Student: How does a binder grip a site made mostly of β-strands, where small and hydrophobic side chains lie among hydroxyl groups and a few charged loop residues? The target is a LuxR family transcriptional regulator from Sphingomonadaceae, and the starting design is a 93-residue minibinder.

Target sequence: MLNRPLLTLSLVALTAAAPAPERVSPFLGTWELDLSRMPSTYGPAPKRVTYRFEDIGGAKWRTVVDVTAPDDSVRHMVVDYTLDGSAAPGTADTSEADSAAFLSPTPDALVMSLAKNRTLGSVRVYHVAADGRTMTETAGSVNGDGAPFVRMFHYKRLR

Starting binder: MTLKFDDDDVYVLESFGSAENEDGSVRFDPYYAVSKKNGKKKQITIALFYRDDELKSAVVAVFMEDDDGIVEKRASLDGNTLTVDDNEIDLSE

Folding the sequences together gives this model.
């Protein structure tokens, strides 16, 4: 005779081991463009570029991009999004892009698409190295002659 | 190469080239997708992810009529066929 209920309510729910902590995405944090590694075909380099990836709760992230141009002007671009590829409106400075979409095909890869006025501007693939300290950006775009091209950019983690 | 959405709306893909990073791990293939039904165009880009020279996955960047902006869709791969939202892209054409 089983003398105690095997329903084991205490077993099932609430005394089960806590869910394993969610792994923190390697993208979260602040990154700075490594100007010493700019592609040779790039025009005048910016003075500084920072990317910030933030978990803002509610299954949403925020990406903040700050670009300091050679003339010291700053573009501040912000987008709040889900990682499901759905369209997200750009806020703050929208001169370069007014719409974005984000999808993470693997835990260490992130794809960002940028568009303006319903015209796709670029698709960018981000990869964080195994040490978590460097990130690459592989940016695909189309030039004025209609030919696709790729540029690679390198970032170092600030925090 | 063709892309199908809905029962009767087939898009013919007009490629304008491709570009890849230095080690060939990522390739971008932009297209105009042209509706056979009414000639409407939309721009798409397929980001293709390779490992050891084998295509492993793809992401499609596209404007859909019902969306307020650009969207990304994960594509699944079977042989020379990419599938996006139950629509097929046949790479062999």
């Amino acid at each position: 005779m089983l003398n105690r209920p095997l329903l084991t309510l205490s077993l099932v729910a609430l005394t089960a081991a806590a869910p394993a902590p969610e792994r923190v995405s390697p993208f979260l944090g602040t990154w700075e463009l490594d100007l010493s590694r700019m592609p040779s075909t790039y025009g005048p380099a910016p003075k500084r570029v920072t990317y910030r990836f933030e978990d803002i709760g509610g299954a949403k992230w925020r990406t903040v991009v700050d670009v300091t141009a050679p003339d010291d002007s700053v573009r501040h671009m912000v987008v709040d999004y889900t990682l499901d590829g759905s369209a997200a409106p750009g806020t703050a400075d929208t001169s370069e892009a007014d719409s974005a979409a984000f999808l993470s095909p693997t835990p260490d890869a992130l794809v960002m698409s940028l568009a303006k006025n319903r015209t796709l501007g670029s698709v960018r693939v981000y990869h964080v190295a195994a040490d978590g300290r460097t990130m690459t950006e592989t940016a695909g775009s189309v030039n004025g002659d209609g030919a696709p091209f790729v540029r690679m950019f390198h970032y170092k983690r600030l925090r | 190469m063709t892309l199908k959405f809905d029962d009767d709306d087939v898009y013919v893909l007009e490629s304008f080239g491709s570009a890849e990073n230095e080690d060939g791990s990522v390739r971008f293939d932009p297209y105009y997708a042209v509706s056979k039904k009414n000639g409407k165009k939309k721009q798409i880009t397929i980001a293709l992810f390779y490992r050891d020279d084998e295509l492993k996955s793809a992401v499609v960047a596209v404007f859909m009529e019902d969306d307020d902006g650009i969207v990304e869709k994960r594509a699944s791969l079977d042989g020379n066929t990419l599938t996006v939202d139950d629509n097929e892209i046949d790479l062999s054409e």

Tutor: The general problem is to cover nonpolar surface without crowding it or burying polar groups that lack partners. All structures and binding effects here are computed from modelled interfaces, not measured. Each trial makes a replacement in the binder and is compared with the reference, the best design so far, which is initially the starting design.

Student: What does Phe63Leu do, in the binder's fifth strand?

Tutor: It leaves predicted binding about the same. Phe63 lies against target Ala115 and Arg118, whereas leucine meets Arg118, Thr119 and Leu120. Binder Gln43 gains a hydrogen bond to the Arg118 backbone, while binder Asp67 loses its own bond to that residue. This looks like an even trade, and the reference stays.

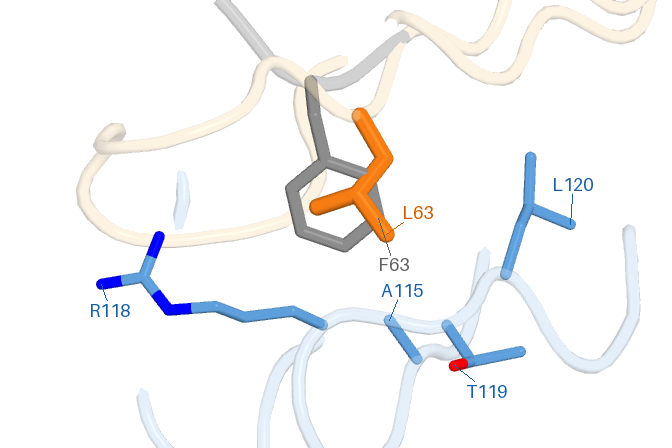
Phe63Leu near target Ala115, Arg118, Thr119 and Leu120, with the old side chain gray, the new one orange and target residues blue. Each close-up shows one of several predicted models, with close polar atoms joined by dashes; some don't hold up in repeat predictions, and the text doesn't count them.

Student: And Ala61Phe, in the same strand?

Tutor: It underperforms in silico by a large margin and is dropped. Alanine only grazes target Ser113, Leu120 and Val123. The ring reaches Val111, Ser113 and Val123, but binder Pro30, Thr45 and Val59 lose their contacts with target Val142, Val123 and Val111, respectively. The ring probably needs more room than there is and displaces its neighbours.

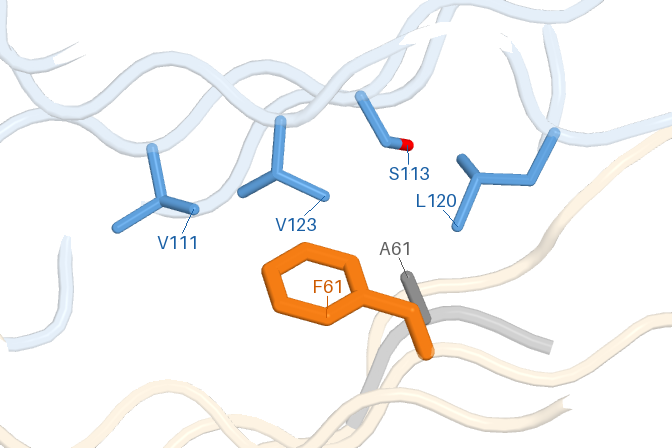
Ala61Phe with target Val111, Ser113, Leu120 and Val123.

Student: What about Glu72Arg, in the sixth strand?

Tutor: That is predicted to impair binding greatly, so the reference keeps glutamate. Glu72 nestles among target Ala101, Phe102, Leu103, Val111 and Ser113. Its side chain hydrogen-bonds to Ser113 and the Leu103 backbone, and its own backbone pairs with target Gly85. Arginine retains only a faint contact with Leu103, and binder Ile70 loses its backbone bond to target Ser99. A long, positive side chain apparently cannot settle here.

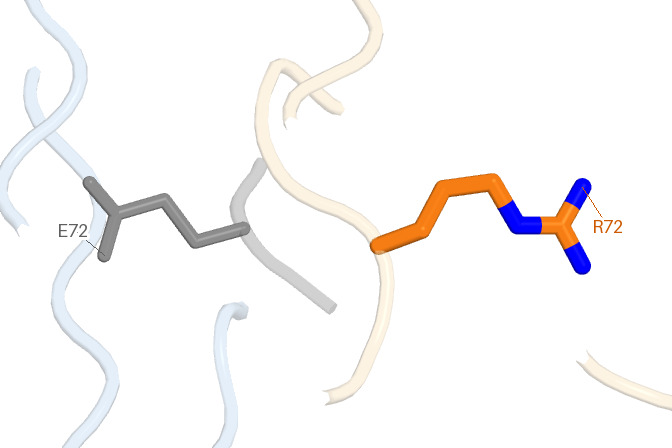
Glu72Arg, with the old binder laid onto the new pose and no target residue close enough to be drawn.

Student: How does Glu72Leu compare?

Tutor: It comes out level in the prediction, and the reference is unchanged. Leucine gives up the side-chain hydrogen bonds but preserves the backbone pairing with target Gly85 and the surrounding packing, adding target Met112. Elsewhere, binder Glu65 gains a salt bridge to target Arg118 as binder Asp67 loses its bond there. Alongside the arginine result, this suggests that fitting the space matters more than having a negative charge.

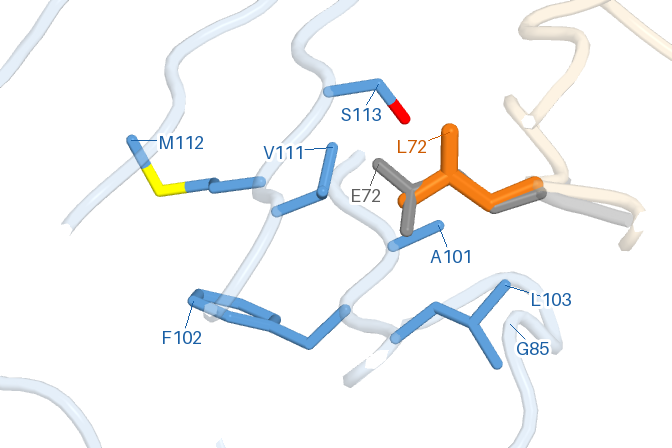
Glu72Leu with target Gly85, Ala101, Phe102, Leu103, Val111, Met112 and Ser113.

Student: What happens with Ala19Val, in the second strand?

Tutor: It is expected neither to help nor to hurt, and is not kept. Both side chains rest against target Pro148, Phe149 and Val150. The extra methyl groups seem to fit, but they find no new partner.

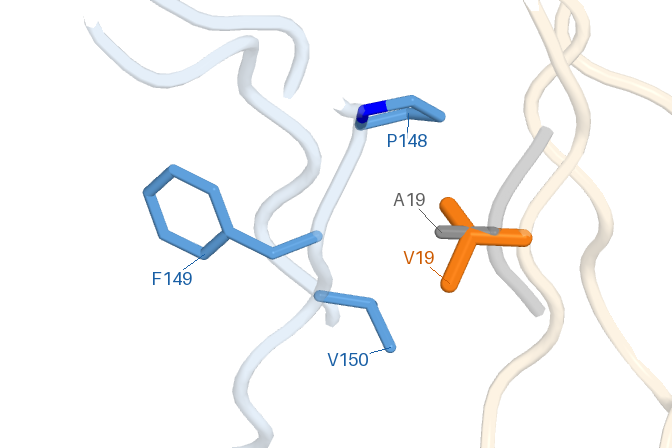
Ala19Val with target Pro148, Phe149 and Val150.

Student: And Ser18Tyr, next door?

Tutor: Predicted binding hardly moves, so serine stays. Either residue just brushes target Pro148. Neighbouring side chains in a strand usually point opposite ways, so the ring may face mostly away from the target.

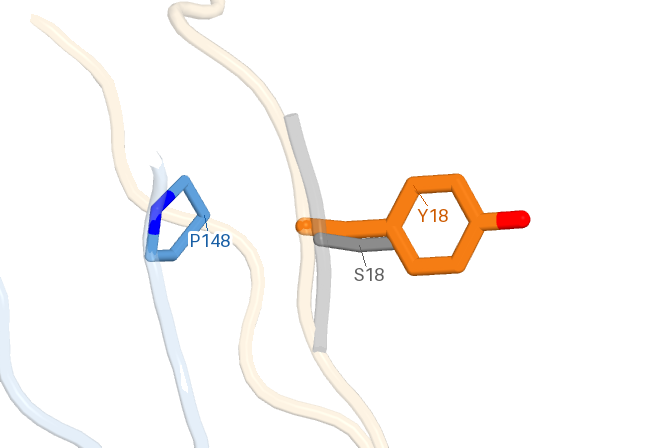
Ser18Tyr near target Pro148, with the old binder laid onto the new pose.

Student: What does Phe49Ile do, in the fourth strand?

Tutor: It outperforms the reference in silico and becomes the new reference. Phenylalanine touches target Pro105, Val111 and Val125, while isoleucine keeps only Val125. However, binder Arg51 gains a salt bridge to target Asp108, binder Asn21 hydrogen-bonds to target Thr138, and binder Phe28 reaches target Ala139. The smaller, β-branched side chain suits a strand and may let the surfaces settle together, with the benefit arising at other positions.

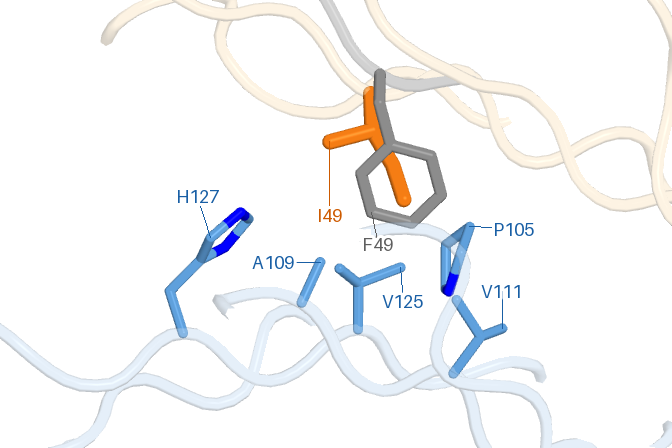
Phe49Ile with target Pro105, Ala109, Val111, Val125 and His127, the old binder laid onto the new pose.

Student: What about Ile70Gln, in the sixth strand?

Tutor: That design is predicted to bind more weakly and is set aside. Ile70 covers target Ser99, Ala100, Ser113, Ala115 and Leu120, with a backbone hydrogen bond to Ser99. Glutamine offers hydrogen bonds to both serines and the Ala100 backbone, but leaves Ala115 and Leu120. An amide must shed water to make such bonds, so they probably fail to repay the lost hydrophobic contact.

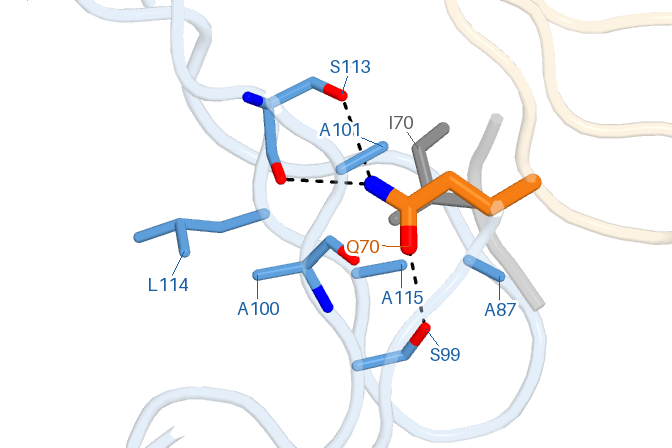
Ile70Gln with target Ala87, Ser99, Ala100, Ala101, Ser113, Leu114 and Ala115.

Student: And Gly69Gln, just before it?

Tutor: The prediction is essentially unchanged, and so is the reference. Glycine skims target Ala87 and Ser99. Glutamine settles against Ala87, and binder Asp68 picks up contact with target Arg118. These additions may be too peripheral to matter.

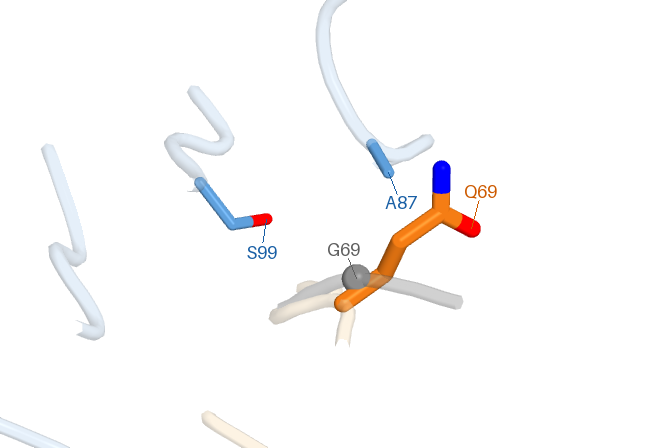
Gly69Gln with target Ala87 and Ser99.

Student: How does Phe63Leu fare with Ile49 in place?

Tutor: It again ties with the reference in silico and is not carried forward. Phenylalanine here touches only target Arg118. Leucine adds target Thr119, and binder Gln43 gains a hydrogen bond to the backbone of target Leu120. Either hydrophobic side chain seems adequate beside the arginine.

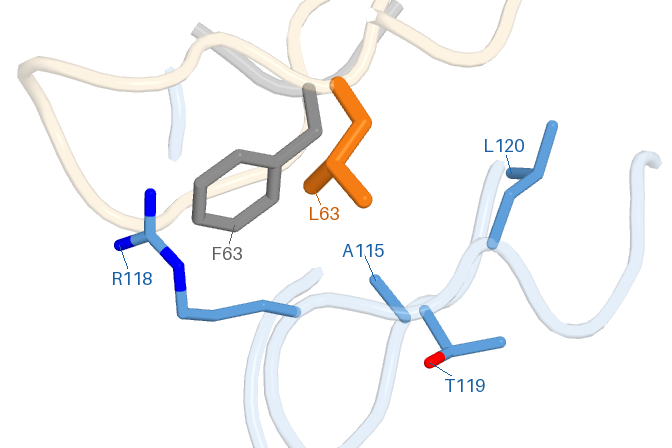
Phe63Leu with target Ala115, Arg118, Thr119 and Leu120.

Student: What about Glu22Arg, in a binder loop?

Tutor: Reversing that charge has no clear effect on predicted binding, so glutamate remains. Glu22 makes only glancing contact with target Met152, and arginine finds no steady partner. In this pose there appears to be little to lose.

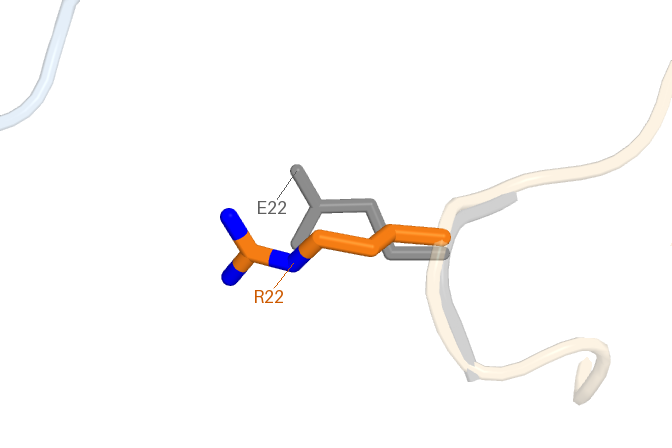
Glu22Arg, with no target residue close enough to be drawn.

Student: And Phe28Met, in the third strand?

Tutor: It comes out neither ahead nor behind in the prediction, and phenylalanine is retained. The ring spans target Val123, Val125, Thr138, Ala139, Gly140 and Val150. Methionine holds just Val123, Gly140 and Val150. Its flexible hydrophobic chain may cover enough of the patch, though the contacts alone do not explain why the losses cost so little.

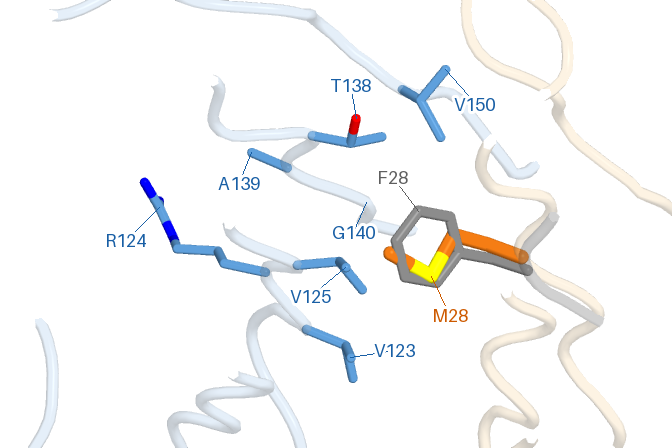
Phe28Met with target Val123, Arg124, Val125, Thr138, Ala139, Gly140 and Val150.

Student: What does Val71Gln do, in the sixth strand?

Tutor: It performs about like the reference in silico and is not adopted. Valine leans on target Ala87, whereas glutamine only skirts Gly85, Ala87 and Ala101. Binder Arg74 also loses contact with target Leu103. Position 71 seems to matter less than its neighbours in the strand.

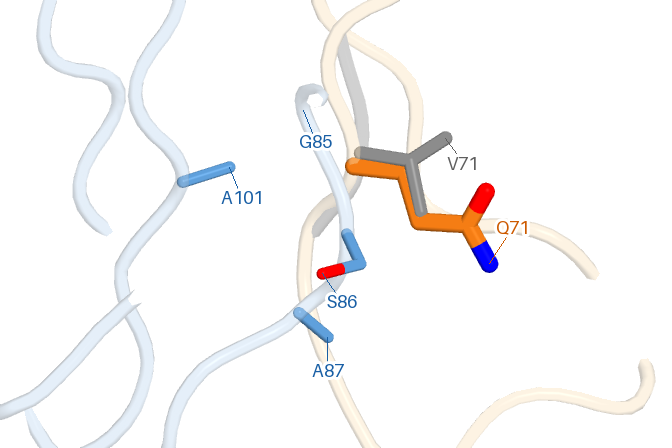
Val71Gln with target Gly85, Ser86, Ala87 and Ala101.

Student: What about Pro30Phe, in the third strand?

Tutor: It is predicted to improve binding and joins Ile49 in the reference. Proline touches target Val142 and Pro148. With phenylalanine the pose shifts, and the new ring covers target Val123, Val125, Thr138, Gly140 and Val150, much the same patch that binder Phe28 covered before. Binder Phe16 gains target Gly140, Pro148 and Phe149. Meanwhile binder Ala19 leaves Pro148 and Phe149, and binder Asn21 loses its bond to Thr138.

Having no side chain, target Gly140 plausibly leaves room for rings to lie close. Removing proline also restores a backbone NH, which may suit the strand, but this trial cannot separate those effects.

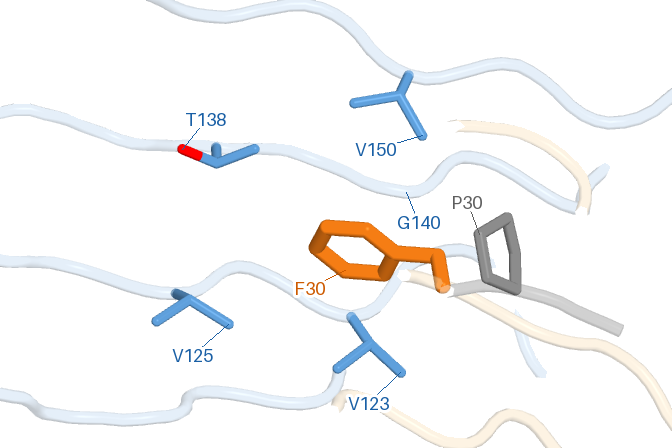
Pro30Phe with target Val123, Val125, Thr138, Gly140 and Val150, the old binder laid onto the new pose.

Student: How does Ile70Gln fare against this reference?

Tutor: It falls far behind in the prediction, so isoleucine stays. Glutamine again hydrogen-bonds to target Ser99 and Ser113 while giving up Ala115 and Leu120. Binder Phe63 takes up contact with those residues, but binder Glu65 and Asp68 lose their salt bridges to target Arg118, which may explain the larger penalty. Both trials point to a preference for hydrophobic packing at position 70.

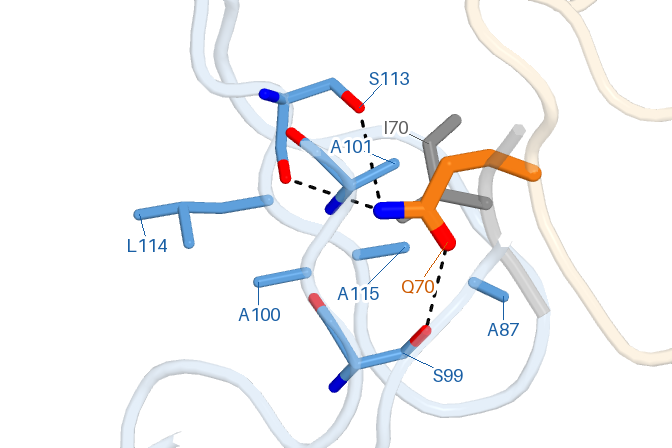
Ile70Gln with target Ala87, Ser99, Ala100, Ala101, Ser113, Leu114 and Ala115.

Student: And Glu22Asp, in the loop?

Tutor: Predicted binding holds steady, and the reference stands. In the shifted pose, Glu22 forms a salt bridge with target Arg37, and the shorter aspartate keeps it. Either acid seems able to reach, although this does not show how much the bridge is worth.

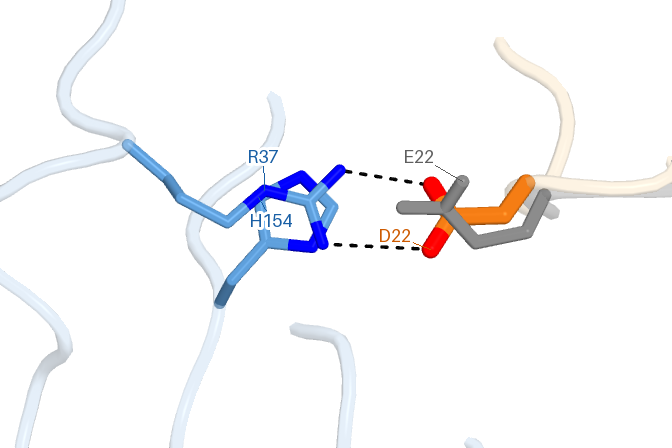
Glu22Asp with target Arg37 and His154.

Student: What does Phe16Ser do, in the second strand?

Tutor: It is expected to hurt binding and is discarded. The ring lies across target Gly140, Val142, Pro148, Phe149 and Val150, while serine makes only slight contact with the last three. Despite some new contacts around target Arg118 to Leu120, the salt bridges from binder Glu65 and Asp68 to Arg118 also disappear. A small polar side chain probably leaves the hydrophobic patch poorly covered.

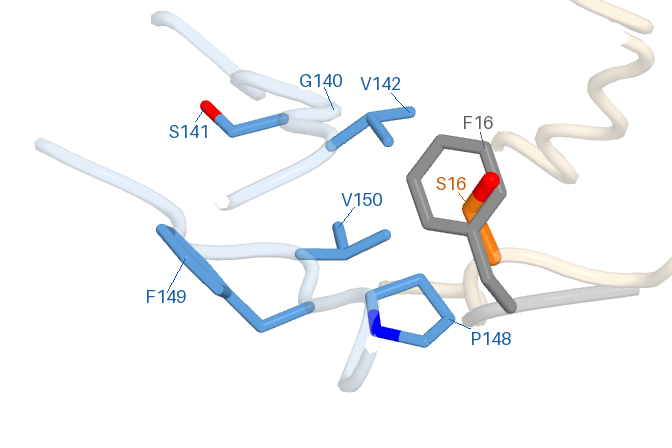
Phe16Ser with target Gly140, Ser141, Val142, Pro148, Phe149 and Val150.

Student: Which design is best overall?

Tutor: The one carrying Phe49Ile and Pro30Phe. It is predicted to bind more tightly than the starting design, and its interface is modelled with confidence.

Final binder: MTLKFDDDDVYVLESFGSAENEDGSVRFDFYYAVSKKNGKKKQITIALIYRDDELKSAVVAVFMEDDDGIVEKRASLDGNTLTVDDNEIDLSE

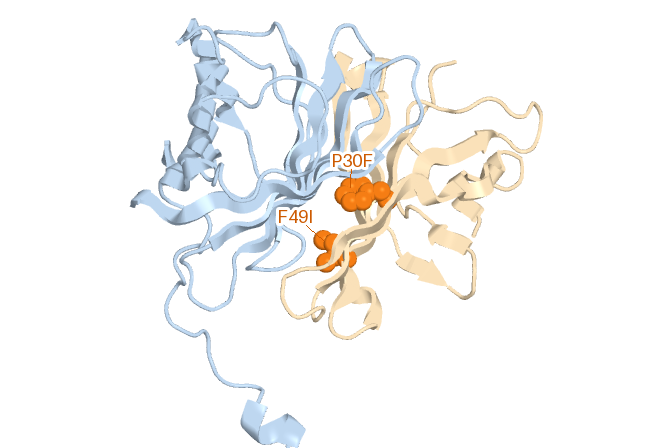
The whole final complex, with the target pale blue, the binder pale orange and the side chains that differ from the start as orange spheres.

Student: So what does this target want from a binder?

Tutor: The predictions favor large hydrophobic side chains over the target surface around Gly140. Binder Phe30 covers the Val123 and Val125 side, and Phe16 covers the side around Val142 and Pro148. Binder Phe28 extends the contact toward target His127 and Met152. Methionine is tolerated at position 28, though that trial precedes the pose shift.

Along the binder's sixth strand, they favor hydrophobic Ile70 against target Ala115 and Leu120, and glutamate or leucine at position 72, preserving the backbone bonds to target Ser99 and Gly85. Nearer the middle they favor restraint, with isoleucine over phenylalanine at binder position 49 and alanine over phenylalanine at 61.

Around the rim, the final model pairs binder Glu22 with target Arg37, binder Arg51 with target Asp108, and binder Glu65 and Asp68 with target Arg118, though no trial isolates the value of these bridges. Binder positions 18, 19, 63, 69 and 71 tolerate the replacements tried without a predicted gain. The choices to avoid, by these predictions, are a bulky ring at 61, arginine at 72, and polar residues such as serine at 16 or glutamine at 70.